# Substitutions in a minibinder against a flavodoxin-like protein

Target, a flavodoxin-like domain-containing protein from Geodermatophilaceae: MSRPRVLVTYASRHGSTRELAEALARELVESPTGRRADLFAAALPAESHPDPAAWDAVVLGSAVYAGRWLPPARDLATRCAGTLRRRPVWLFSSGPIGDPPYPPDEPEDAASLTALLAPRGHRVLPGRLDRSLLGFAERAVVTAMRAPVGDFRDWDGLREWAGEIATALAETPVTAPPGPSSGS

Starting binder, 70 residues: SYSPEEQEKIPLMYIITIITLSLQLILEFLDKEEEKADGKDREEIREFKEIIEEIVKENQDELYRLFIAN

The binder's two helices lie against the target's Ala137–Met145 helix and the region around its Tyr65, while the binder's tail reaches the target's Ser12–Thr17 segment. All structures and outcomes here are computed predictions, not measurements. Each step alters the running best, initially the starting binder.

Step 1. E6K + L21V appears detrimental to predicted binding. In the binder's first helix, Lys6 loses the salt bridge Glu6 made with target Arg74, and Val21 reaches target Ala144 but no longer Thr143. A positive charge near arginines and a shorter side chain could both contribute. Neither is kept.

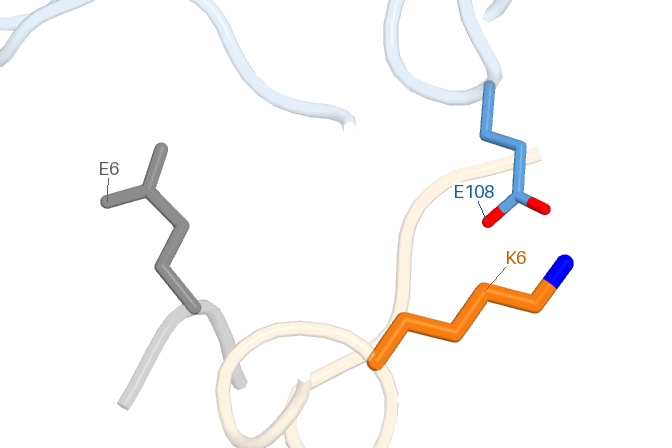
E6K near target Glu108, with the old binder laid onto the new pose; the old side chain is gray, the new one orange and target residues blue. Only one of the repeated predictions is pictured each time, with dashes for its possible hydrogen bonds; some don't hold up in repeat predictions, and the text doesn't count them.

Step 2. According to the structural model, E6D + K9N + N70D increases binding. Asp6 pairs with both target Arg68 and Arg74. Asn9 trades a salt bridge with target Glu108 for hydrogen bonds to that residue and the Ala66 backbone. Asp70, ending the tail, hydrogen-bonds to target Ser12, Thr17 and the backbone from Arg13 to Thr17. Flavodoxins typically cradle a phosphate in this loop, so a carboxylate plausibly suits it. All three are carried forward.

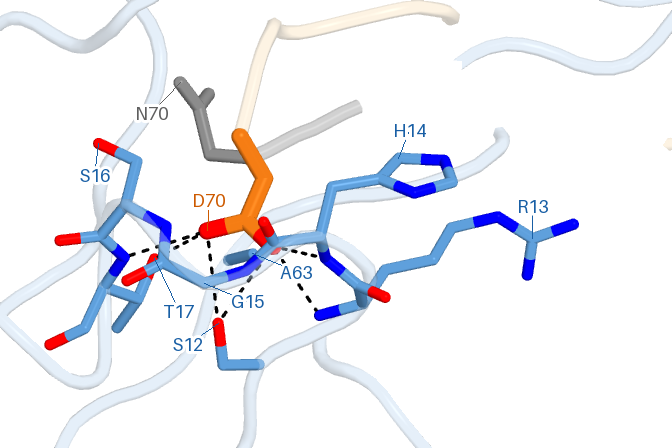
N70D with target Ser12 through Thr17 and Ala63.

Step 3. In comparison to the running best, the binder carrying Q60L + L63Y + D70S shows a large predicted loss of affinity. No reliable pose emerges, so explanations are tentative. Leu60 cannot make Gln60's hydrogen bond to the target's Ala144 backbone, Tyr63 may crowd target Met145, and Ser70 lacks the carboxylate. The variant is discarded.

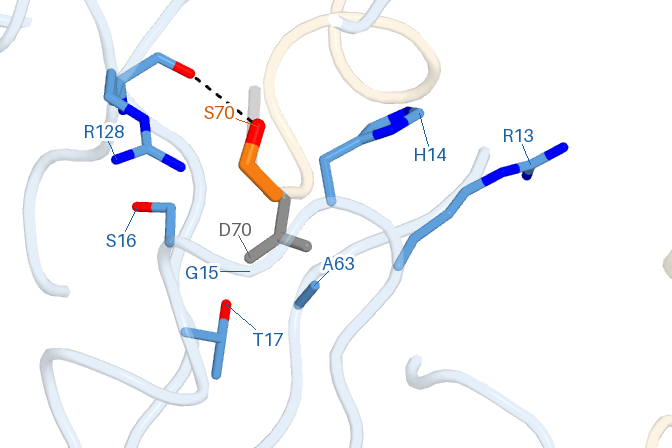
D70S with target Arg13 through Thr17, Ala63 and Arg128.

Step 4. It seems from the model that the I10K + L63D variant binds far less strongly, and its placement is uncertain. Ile10 lay against target Tyr65 and Leu63 against target Met145. Putting charges into these hydrophobic contacts is probably costly, and both substitutions are dropped.

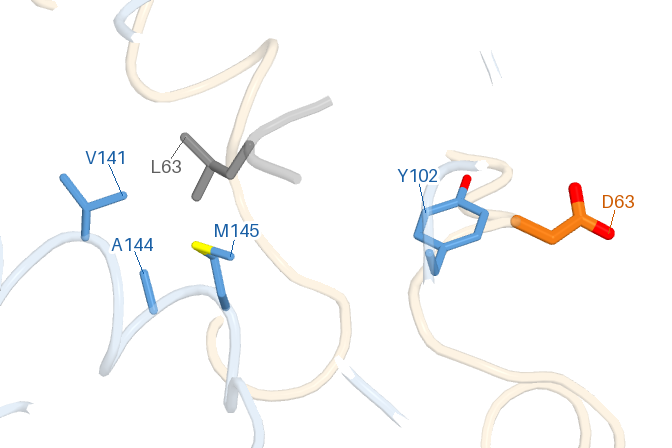
L63D laid onto the earlier pose, with target Tyr102, Val141, Ala144 and Met145.

Step 5. F67Q + I68L appears highly detrimental to predicted binding, leaving no trustworthy pose. In the tail, Phe67 nestled among target Leu134, Glu138, Val141, Val142 and Met145, and Ile68 touched target Val64. Replacing the ring with a polar amide looks the harsher change, though the pair is tested together. The running best stands.

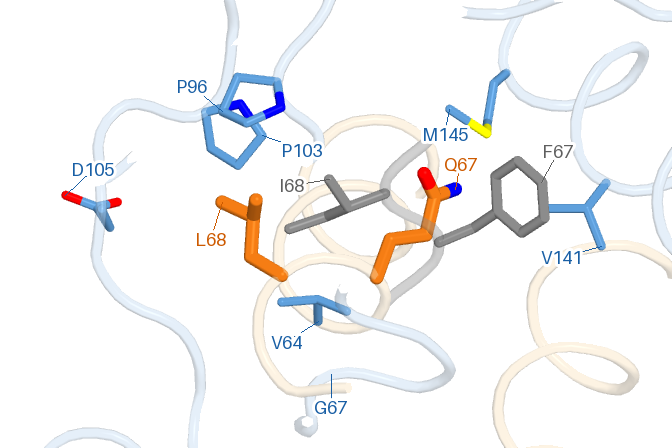
F67Q + I68L laid onto the earlier pose, with target Val64, Pro103, Val141 and Met145.

Step 6. According to the structural model, Q60Y + D70K sharply decreases binding, and the complex cannot be placed with confidence. Lys70 would offer a positive charge to the target backbone NH groups that held Asp70, while Tyr60 replaces the amide that bonded to target Ala144. Neither is retained.

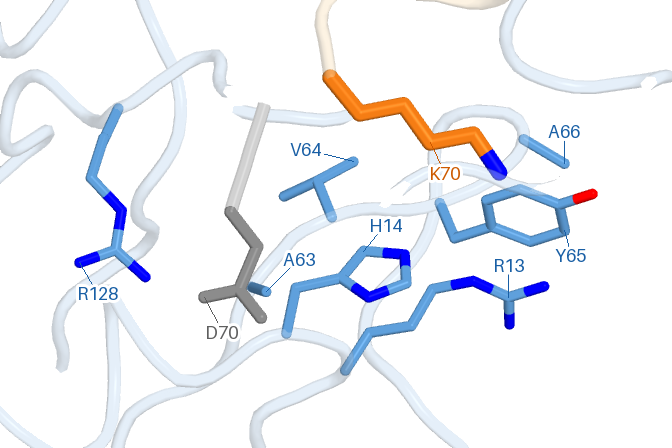
D70K laid onto the earlier pose, with target Arg13, His14, Ala63 and Arg128.

Step 7. In comparison to the running best, the binder carrying P11T + I68L shows a predicted gain in affinity. Where Ile68 touched only target Val64, Leu68 adds a backbone hydrogen bond to it and reaches Ser94, Gly95 and Pro103. Binder position 11 has no lasting contact either way, but removing proline may steady the first helix. Both are carried forward.

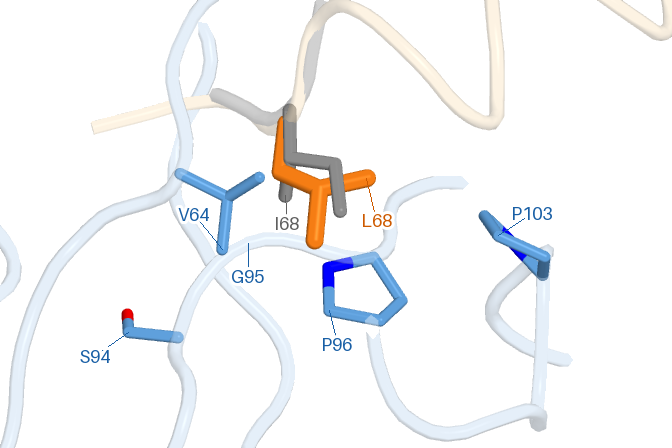
I68L with target Val64, Ser94, Gly95, Pro96 and Pro103.

Step 8. It seems from the model that the I10M + L68A variant binds about as strongly as the running best. Met10 keeps target Tyr65 but loses Ala66. Ala68 retains its packing and backbone bond with target Val64 while giving up Ser94, Gly95 and Pro103, which suggests that leucine's extra reach is not essential. The running best stays.

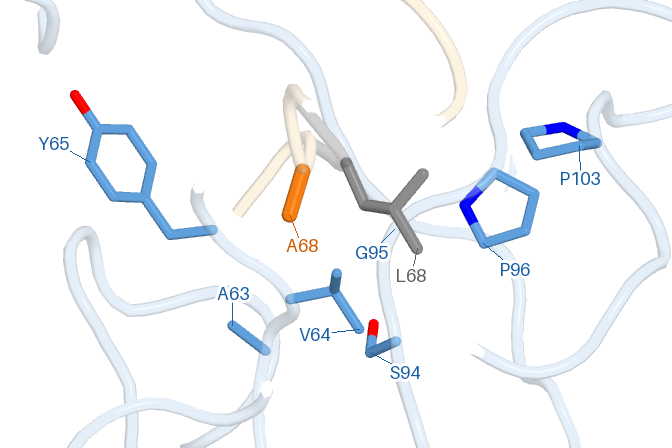
L68A with target Val64, Ser94, Gly95 and Pro103.

Step 9. E5N + L21F + F67S appears strongly detrimental to predicted binding, with no dependable pose. Asn5 cannot keep Glu5's salt bridge to target Arg68, and Phe21 may be too bulky against target Thr143 and Ala144. Ser67 would leave Phe67's hydrophobic pocket largely empty. All three are dropped.

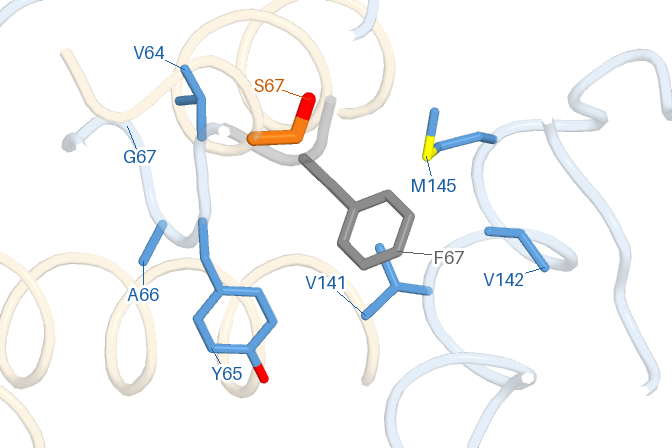
F67S laid onto the earlier pose, with target Tyr65, Val141, Val142 and Met145.

Step 10. According to the structural model, Q24F + E58K increases binding. In the first helix, Phe24 exchanges Gln24's hydrogen bond to the target's Ala144 backbone for packing against Ala144 and Arg146, whose flat guanidinium group can suit an aromatic ring. Position 58 in the second helix makes no persistent contact, so any contribution is probably indirect. Both are carried forward.

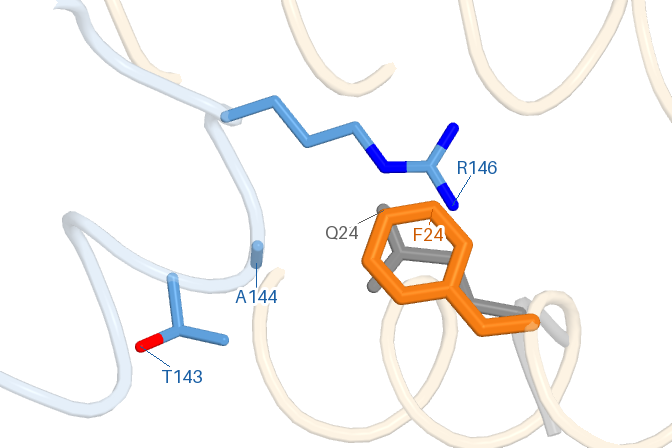
Q24F with target Thr143, Ala144 and Arg146.

Step 11. In comparison to the running best, the binder carrying E5N + F67Y shows essentially no change in predicted affinity. Asn5 loses the salt bridge to target Arg68. Tyr67 preserves Phe67's packing and adds a hydrogen bond to target Glu138. The two effects may cancel, or both may be small. Neither is adopted.

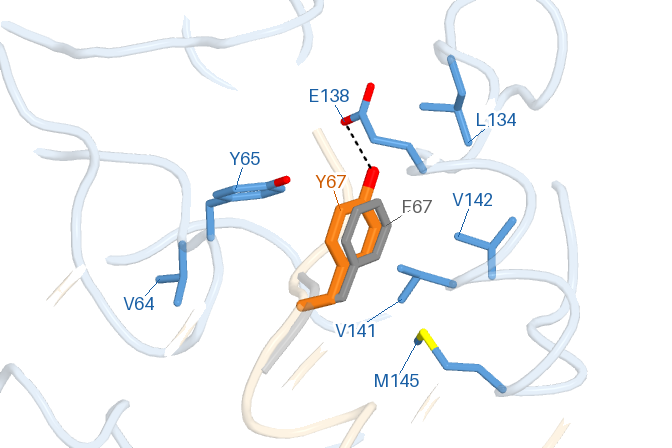
F67Y with target Tyr65, Glu138, Val141, Val142 and Met145.

Step 12. It seems from the model that the D6E + D70N variant binds less strongly. Glu6 forms a salt bridge with target Arg74 instead of Arg68. Neutral Asn70 loses much of Asp70's hydrogen bonding along target Arg13–Thr17, and nearby binder Leu68 loses its backbone bond to target Val64. This double reversion supports keeping the aspartates, without separating their effects.

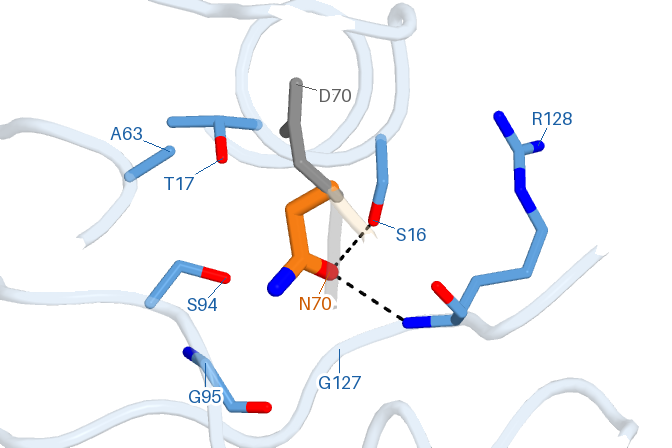
D70N with target Ser16, Thr17, Ala63, Ser94 and Arg128.

Step 13. T17R + F24I + R65K appears very detrimental to predicted binding, and the pose becomes unreliable. Binder Thr17 sat against target Ala140 and Val141, where a long, charged arginine may fit poorly. Ile24 removes the ring beside target Arg146, and Lys65 may not reproduce Arg65's bonds to target Tyr102 and Asp105. None is kept.

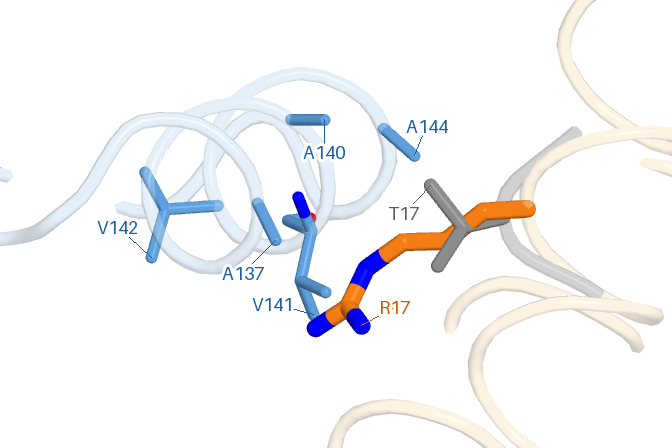
T17R laid onto the earlier pose, with target Ala137, Ala140, Val141 and Ala144.

Step 14. According to the structural model, I10V + Y64H decreases binding. Val10 only grazes target Tyr65 and Ala66. In the second helix, His64 keeps Tyr64's contacts with target Tyr102 and Met145 but loses Ile97 and Ala147. Both smaller side chains seem to underfill their sites, and the variant is set aside.

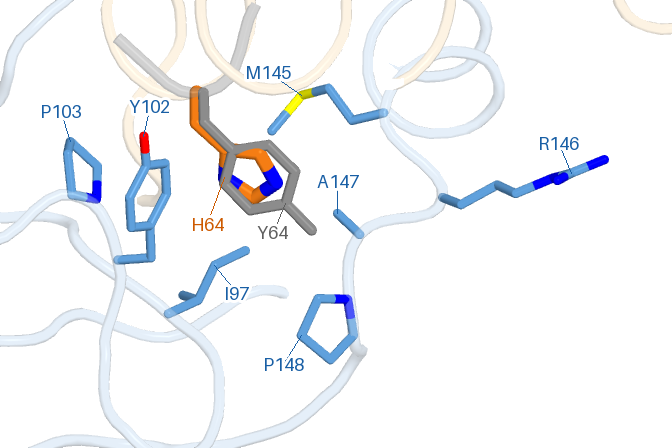
Y64H with target Ile97, Tyr102, Met145 and Ala147.

Step 15. In comparison to the running best, the binder carrying L21I + F67L shows a predicted loss of affinity. Ile21 loses target Thr143, as valine did. Leu67 still touches target Tyr65, Val141 and Met145, but not Glu138 or Val142. Shape therefore seems to matter alongside hydrophobicity. Both are dropped.

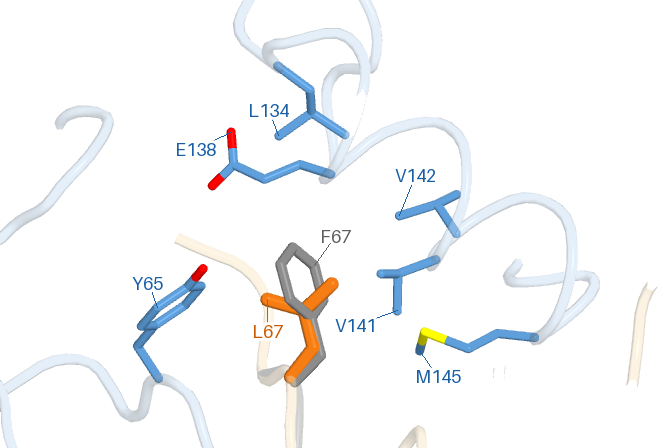
F67L with target Tyr65, Glu138, Val141, Val142 and Met145.

Step 16. It seems from the model that the I10L + A69D variant binds less strongly. Leu10 keeps Ile10's partners, although binder Tyr2, Met13 and Tyr14 lose contacts with target Tyr65. Asp69 gains a hydrogen bond to target His14 but gives up Ala69's backbone bond to target Gly95 and its packing on Leu129. Either disturbance could explain the result, and neither substitution is kept.

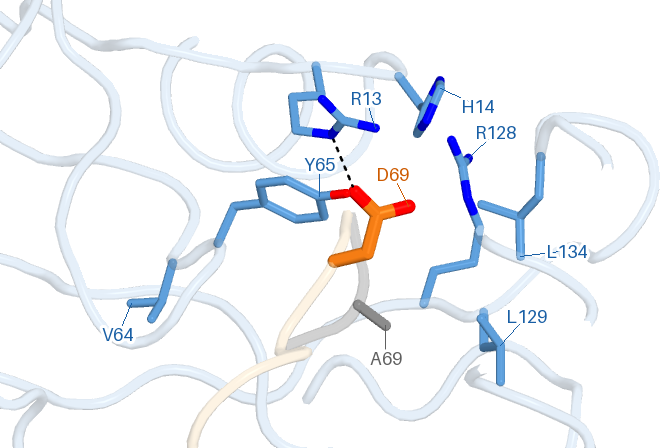
A69D with target Arg13, His14, Tyr65 and Leu129.

Step 17. F24H + Y64K + D70N appears severely detrimental to predicted binding. His24 forms hydrogen bonds with target Ala144 and Arg146, but Lys64 retains only target Tyr102, and Asn70 only target His14. The new polar bonds apparently cannot offset the lost packing and tail anchoring, so the running best stands.

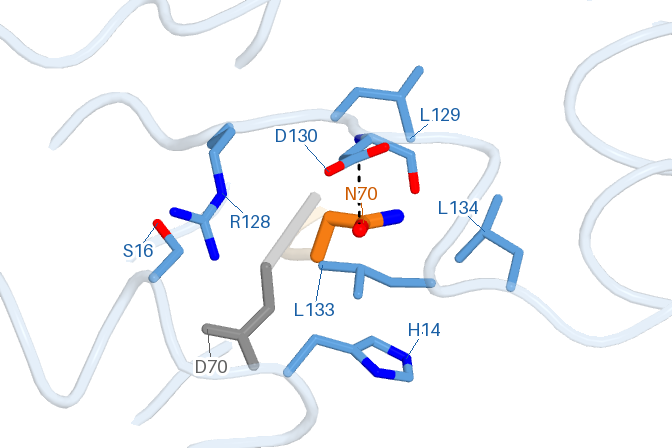
D70N with target His14, Ser16, Arg128 and Leu129.

The overall best is the design from step 10, carrying E6D + K9N + P11T + Q24F + E58K + I68L + N70D. It has a confidently modelled interface and is predicted to bind far better than the starting binder.

Final binder: SYSPEDQENITLMYIITIITLSLFLILEFLDKEEEKADGKDREEIREFKEIIEEIVKKNQDELYRLFLAD

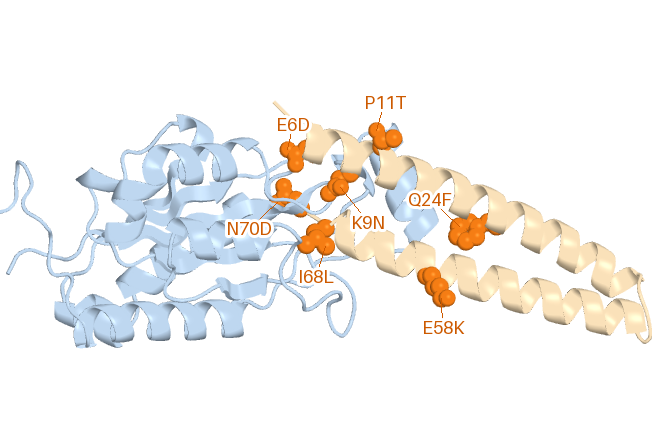
The final complex, with the target pale blue, the binder pale orange and side chains that differ from the start as orange spheres.

Because substitutions come in groups, preferences at single positions remain inferences. In the binder's tail, the predictions favor aspartate at 70 for the target's Ser12–Thr17 segment, and phenylalanine or tyrosine at 67 for the pocket around target Val141 and Met145. Binder Ala69 fits between them, while position 68 tolerates leucine or alanine against target Val64.

Along the binder's helices, the predictions favor well-fitted hydrophobic side chains: isoleucine or methionine at 10, leucine at 21 and 63, and aromatic Phe24 and Tyr64. Polar support comes from binder Asp6 near target Arg68, Asn9 near target Glu108, Gln60 at the target's Ala144 backbone and Arg65 near target Asp105. The changes to avoid are removing the negative charge at binder positions 6 or 70, losing the ring at 67, shrinking 21 or 64, and placing charges at the packed positions 10, 17, 63, 64 and 69.